Shaping a minibinder for ribosomal protein uL24

An arginine on a loop of uL24, the large ribosomal subunit protein from Methylorubrum extorquens, offers a binder a positive charge, a long side chain to lie against and a backbone open to hydrogen bonding. Our starting design, an 83-residue helical minibinder, uses each of these features. All structures and binding effects here are computed predictions, not measurements.

Target sequence: MAAKIKKGDTVVVLTGRDAGRSGEVIQVMPKEDKAFVRGVNLVKKHQRQTQNQEGGIISKEAAIQLSNIAVADANGKPTRVGFRILDDGRKVRFAKTTGDQIDG

Starting binder: NEAEEYLKSAYRELGELFGNHYDEEYDDYKEFSFDELADNVLTMAKLKVAYLASDEDDLSDDERAIAEYAERVIEISEAIKRQ

Predicted starting complex, target first:
Amino acid sequence: MAAKIKKGDTVVVLTGRDAGRSGEVIQVMPKEDKAFVRGVNLVKKHQRQTQNQEGGIISKEAAIQLSNIAVADANGKPTRVGFRILDDGRKVRFAKTTGDQIDG
Amino acid sequence: NEAEEYLKSAYRELGELFGNHYDEEYDDYKEFSFDELADNVLTMAKLKVAYLASDEDDLSDDERAIAEYAERVIEISEAIKRQ
């Protein structure tokens, strides 16, 4: 599963209060089997003031386990990811629901 | 009541099947109305079924059991919403 989800993927949340929400993967932490997804699993944090940022309480994404998200296919549905080898030798991901290539 | 207790149990079990624990500062469903809880449980179950169905031929026995459980949750939750 971890190798199937990459930074920049659009994913659907499968569990919890955010289930059904979609967002872009900001960062993957493969050793911890977790990722940050934009707009998902927001928690409130106290942020120290800096010259470029107003301090105080902000909402920030907390990590979510990779098992709780799935790549979204072209229809926005959660899909498992398969792999195929292109004519130029590149290994790319595809959405098993639609057969559409995920990697550009 | 019995419907609410079923939905609370389904919410937790669907979450545990994915192995996720969010920030425990808030219990995820305590701020849900009854209708919101029912909608959330139904959403999770439908997503699990859709995700597993994407590769139906390669499901393990455990994954097949999870899909069957999620299908039952859909059926029961839809019946609860009609009450």

That arginine is the target's R80, which pairs with the binder's D55 and E63. Binder helix 3 lays L47 and Y51 across target V12, L14, A70 and P78, while binder Y11, F32 and N40 meet the target loop around G16 and R17. Each mutant is made from the working design, the best binder so far.

With F18M+N20D+D23Q+E63R, the predicted association with the target deteriorates. In helix 4, E63R replaces a salt bridge to target R80 with a like charge, although binder D58 picks up that pairing. In the loop after helix 1, N20D loses a hydrogen bond to target N68. Either could be responsible.

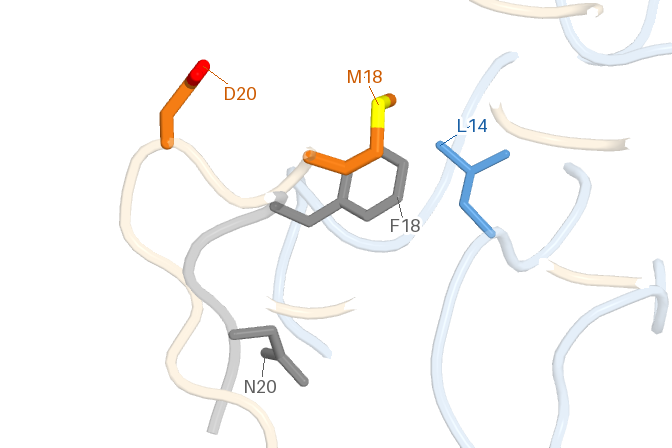
N20D and F18M near target L14, with the old binder laid onto the new pose, old side chains gray, new ones orange and target residues blue. In every panel, a dashed line is a polar contact in that particular model; the discussion ignores those that don't recur across predictions.

With R64K in place, the binder is expected to match the working design. This helix 4 position has no lasting target contact with either side chain, and the mutation is not kept.

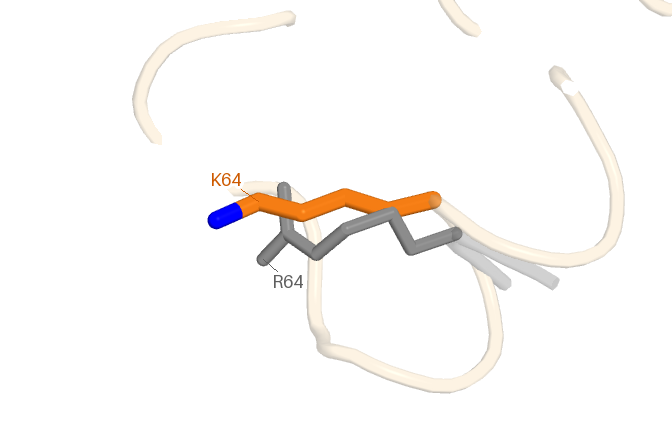
R64K, with no target residue close enough to draw.

When it comes to F18M+N20Y+D23S+A50L, modelled binding stays about where it was. The binder's M18 settles against target T15, Y20 trades a hydrogen bond for packing against target G16 and N68, and L50 rests on target P78 as alanine did. The new contacts bring no net benefit, so the starting design stays.

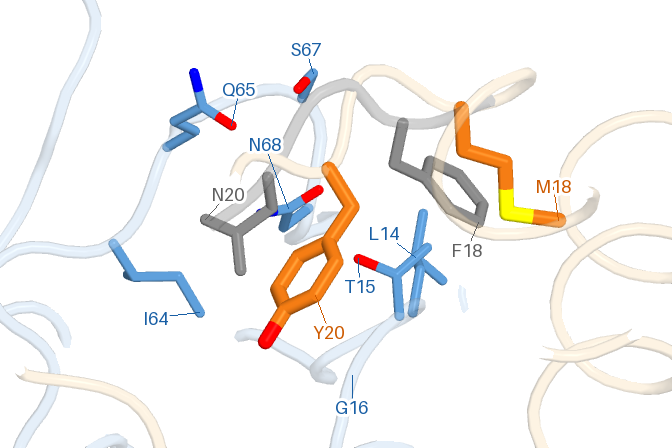
N20Y and F18M beside target T15, G16, S67 and N68.

With H21K+E25N+A50E+D58N, the computed association improves. On helix 3, E50 still touches target P78 and adds a salt bridge to target K77. Elsewhere, binder D28 pairs with target R17. The other mutated residues make little or no contact, so charge pairing is the likely explanation. This mutant becomes the working design.

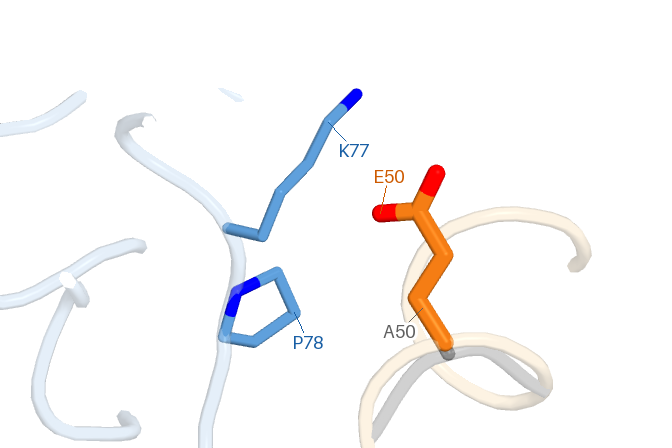
A50E beside target K77 and P78.

With K48I in place, the binder is predicted to outperform the working design. The helix 3 lysine only grazes target L14 and T15, whereas isoleucine fits against T15, plausibly a better home for a branched, uncharged side chain. Binder N25 and Y26 also gain hydrogen bonds to that loop, although D28 lets go of target R17. K48I is carried forward.

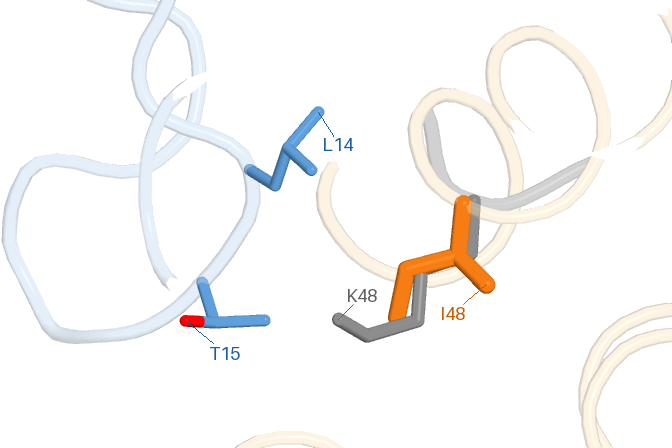
K48I beside target L14 and T15.

As for Y11R+F32H+L52V+E63V, predicted binding gets far worse. On helix 1, Y11R gives up packing against target G16 and a hydrogen bond to the R17 backbone. In a binder loop, F32H loses contact with the same arginine, and E63V removes a salt bridge to target R80. Loosening both ends of the site probably explains the drop.

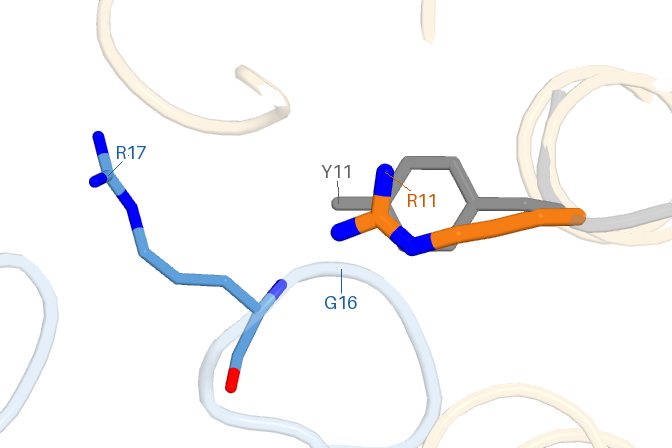
Y11R beside target G16 and R17.

With K21R+L47E+E50K+L59M, the modelled association deteriorates sharply. L47E puts a charge where helix 3 met the nonpolar target residues L14 and P78, and E50K reverses the charge that suited target K77. Both positions lose contact and the binder shifts. A new salt bridge from binder R21 to target D33 does not compensate.

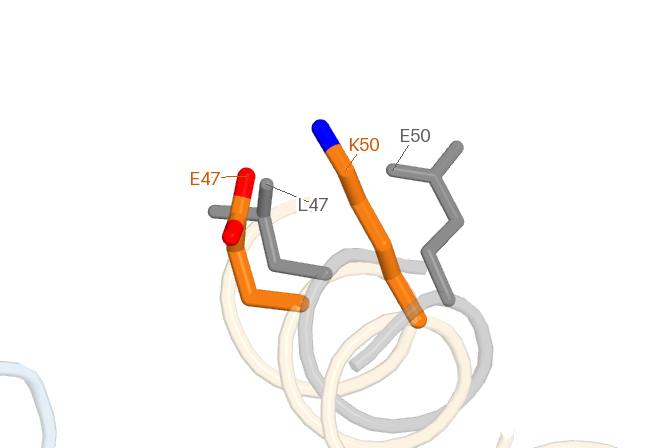
L47E and E50K, with the old binder laid onto the new pose and no target residue near enough to draw.

With G15Y+F18M+N20G+D28A in place, the binder is expected to outperform the working design. On helix 1, Y15 reaches where glycine could not, covering target T15, G16 and N68 and hydrogen bonding to Q65. Binder M18 meets target T15, and A28 on helix 2 meets target R17. In the intervening loop, G20 bonds through its backbone to target S67, while K21 and D23 bond to target Q65. Binder Y26 loses its contacts, but the broader coverage seems to outweigh that. All four mutations are kept.

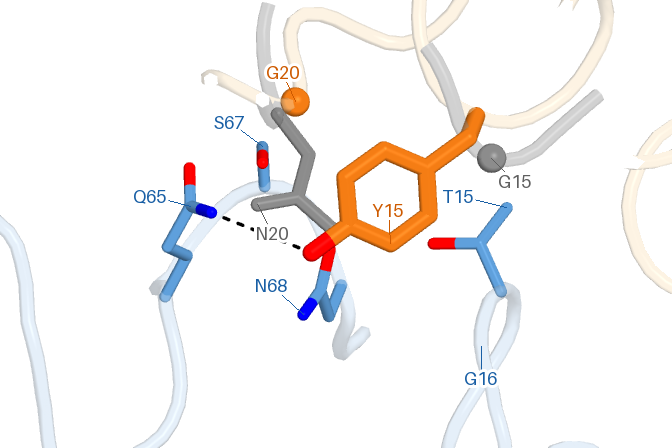
G15Y and N20G beside target T15, G16, Q65, S67 and N68.

Turning to G19S+M44H+L52E+L59W, computed binding gets far worse, and no reliable bound arrangement emerges. M44H replaces a flexible helix 3 side chain against target T15 with a polar ring. The other positions had only glancing contacts, but the cause cannot be pinned down.

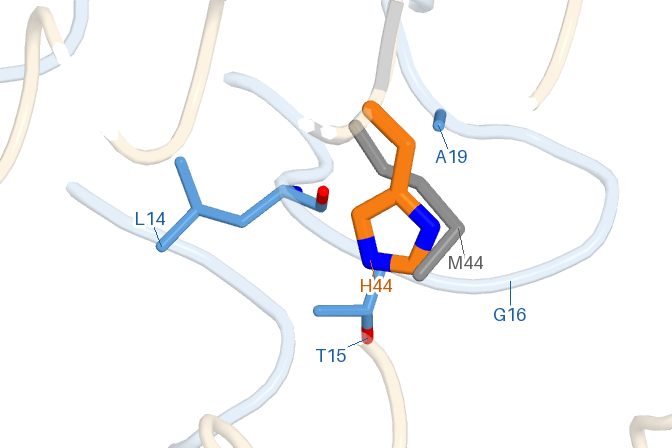
M44H near target L14, T15, G16 and A19.

With Y15I+N25E+E31G+E71K, the predicted association deteriorates. Binder I15 merely brushes the loop that tyrosine covered and cannot hydrogen bond to target Q65. On helix 2, N25E loses a bond to the target's R17 backbone. Binder positions 31 and 71 lie off the interface, making them less likely causes.

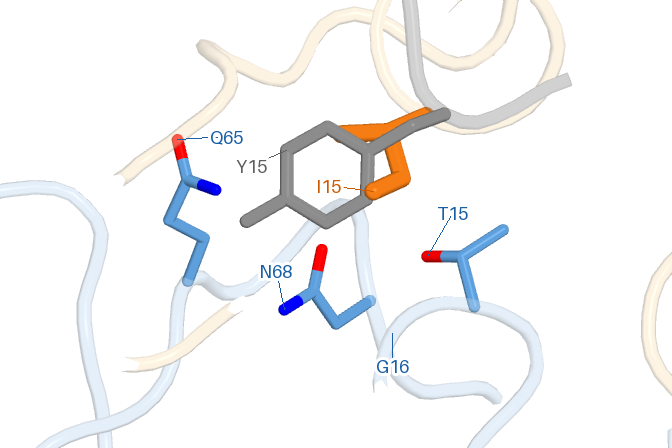
Y15I beside target T15, G16, Q65 and N68.

With F32L+M44L+Y51L+L52F in place, the binder is predicted to fall far below the working design, and its placement becomes uncertain. On helix 3, Y51 had spanned target L14, A70 and P78 through R80. Leucine probably cannot cover so much, though the accompanying mutations may also matter.

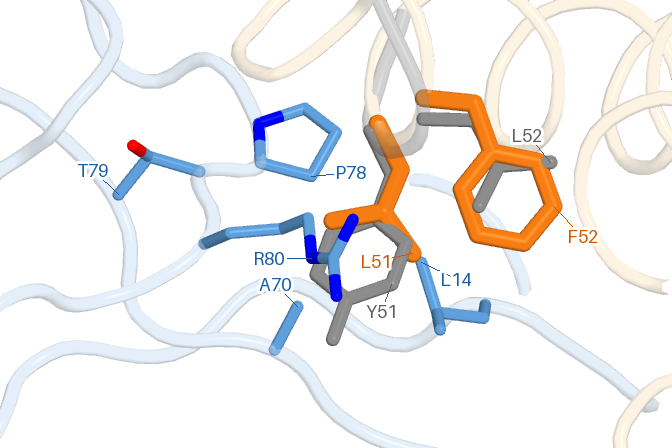
Y51L and L52F near target L14, A70, P78, T79 and R80.

Now, when it comes to G20N, modelled binding stays level. The restored loop asparagine hydrogen bonds to target T15, S67 and N68, while binder Y15 loses its packing against N68. Extra hydrogen bonds need not pay, perhaps because they replace bonds to water. The working design keeps glycine.

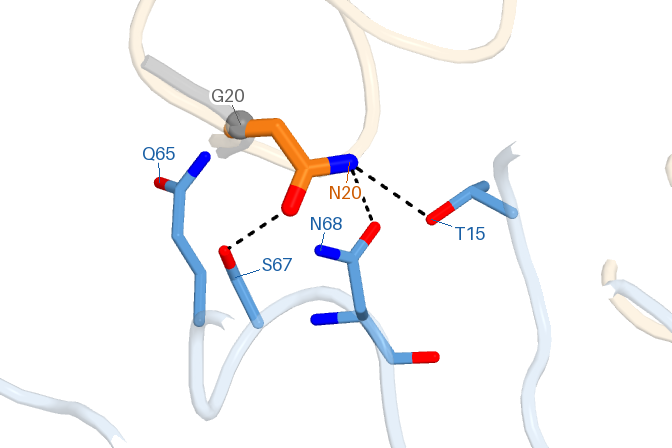
G20N beside target T15, Q65, S67 and N68.

With N1D+Y15I+G20N+D61E, the computed association weakens. Binder I15 retains packing only against target G16, and neither it nor D23 bonds to target Q65. Since G20N alone is neutral and binder positions 1 and 61 make no lasting contact, the missing tyrosine is the likeliest cause.

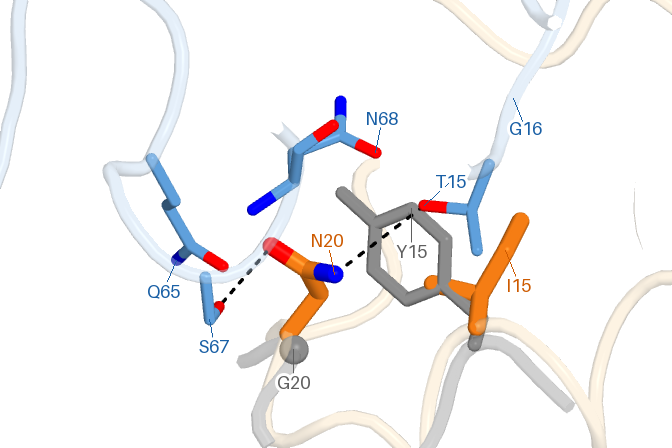
G20N and Y15I beside target T15, G16, Q65, S67 and N68.

With L14F+Y15F+A28S+S54T in place, the binder is expected to underperform the working design. F15 preserves the ring's packing but lacks the hydroxyl that bonded to target Q65. That suggests the hydroxyl matters, although A28S also loosens contact with target R17, and S54T on helix 3 exchanges a bond to the target's R80 backbone for packing against T97.

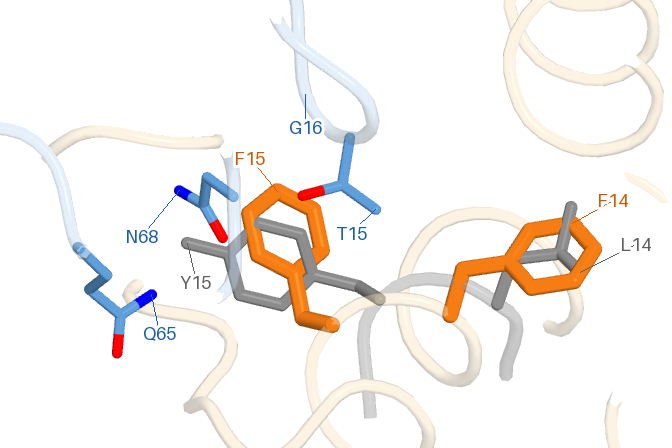
Y15F and L14F beside target T15, G16, Q65 and N68.

As for N40V+L47D+E50I+S54N, predicted binding gets far worse, leaving no trustworthy pose to inspect. These helix 3 mutations remove the amide that bonded to the target's G16 backbone and the acid that paired with its K77. They also put aspartate where leucine met target V12, L14 and P78, probably a costly place for a charge.

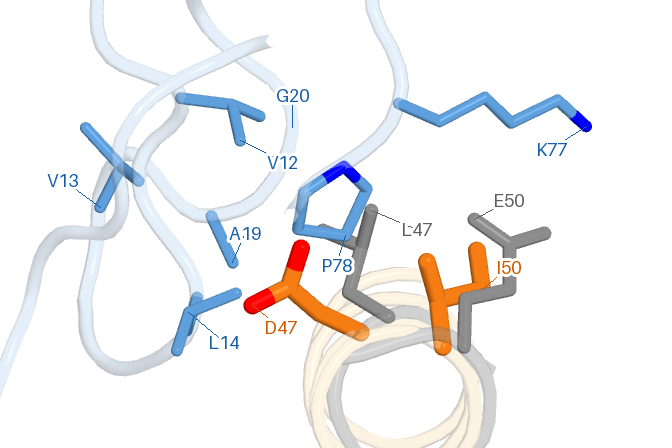
L47D and E50I laid onto the earlier design's pose, near target V12, L14, K77 and P78.

With Y11K+A28L+L47I+D55G, the modelled association deteriorates greatly. I47 still reaches target V12 and L14, but D55G, in the loop after helix 3, erases salt bridges to target R80 and K96. Binder K11 and L28 lose their predecessors' contacts with target R17, and binder Y15 loses its packing. The damage is probably shared.

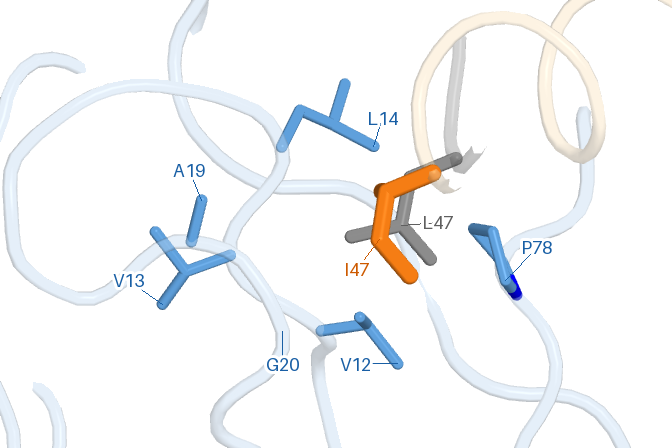
L47I beside target V12, L14, G20 and P78.

With N25Q+F32L+M44K+D55Y in place, the binder is predicted to trail the working design by a wide margin. Y55 finds new packing around target F94 and K96 but forfeits the aspartate's salt bridges. Binder S54 also loses its bond to target R80, and positions 25 and 32 largely release target R17. The added packing apparently cannot cover these losses.

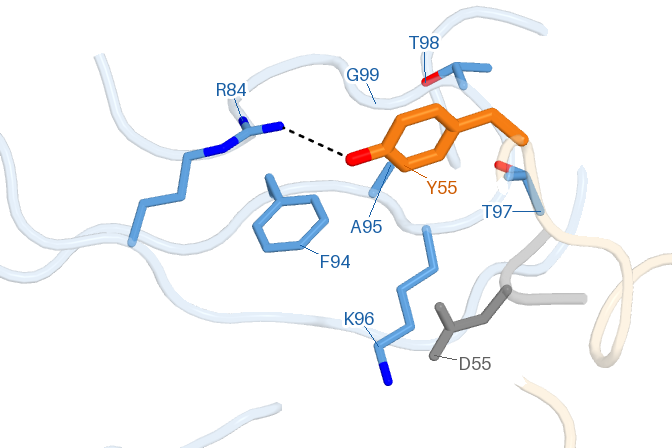
D55Y near target F94, K96, T98 and G99, with the old binder laid onto the new pose.

When it comes to Y11N+K21H+N25Y+N40E, computed binding gets far worse. H21 keeps its backbone bond to target Q65, but binder positions 11, 25 and 40 all lose hydrogen bonds to the backbone of target G16 and R17. Those bonds likely depend on a donor with just the right reach.

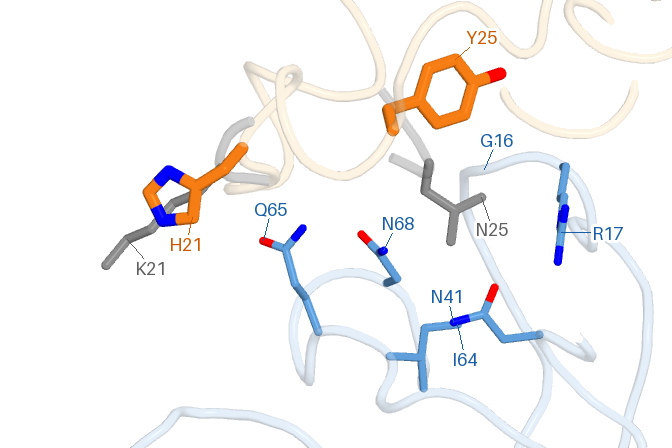
N25Y and K21H near target G16, R17, N41 and Q65.

The best design overall is therefore the one carrying G15Y+F18M+N20G+H21K+E25N+D28A+K48I+A50E+D58N. It is predicted to bind far better than the start, with a confidently modelled interface.

Final binder: NEAEEYLKSAYRELYELMGGKYDENYDAYKEFSFDELADNVLTMAKLIVEYLASDEDNLSDDERAIAEYAERVIEISEAIKRQ

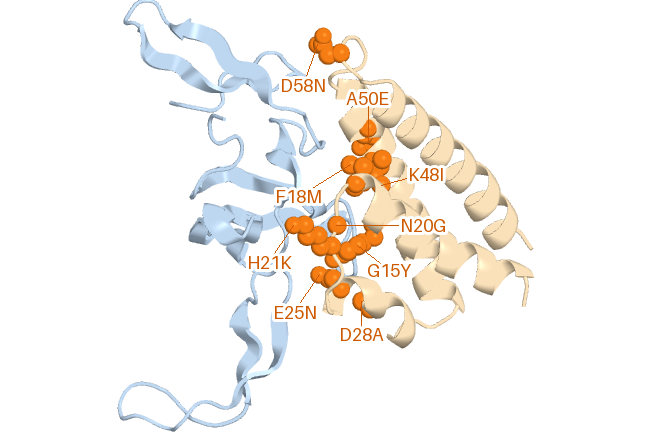
The final complex, with the target pale blue, the binder pale orange and side chains that differ from the start as orange spheres.

For this target, the predictions favor a nonpolar center flanked by acids. The binder's L47 and Y51 cover the patch around target L14 and P78, while M44 and I48 sit near target T15. Acidic side chains at binder positions 50, 55 and 63 answer target K77, K96 and R80. Among the gains, only K48I is tested alone, so the other preferences are inferred from grouped mutations.

Along the target's T15 to R17 loop and nearby Q65, the predictions favor rings and well-placed hydrogen bond donors: tyrosines at binder positions 11 and 15, phenylalanine at 32, and asparagines at 25 and 40. Binder position 20 accepts glycine or asparagine. They argue against a charge at 47, positive residues at 50 or 63, smaller replacements for the interface tyrosines, and giving up the aspartate at 55.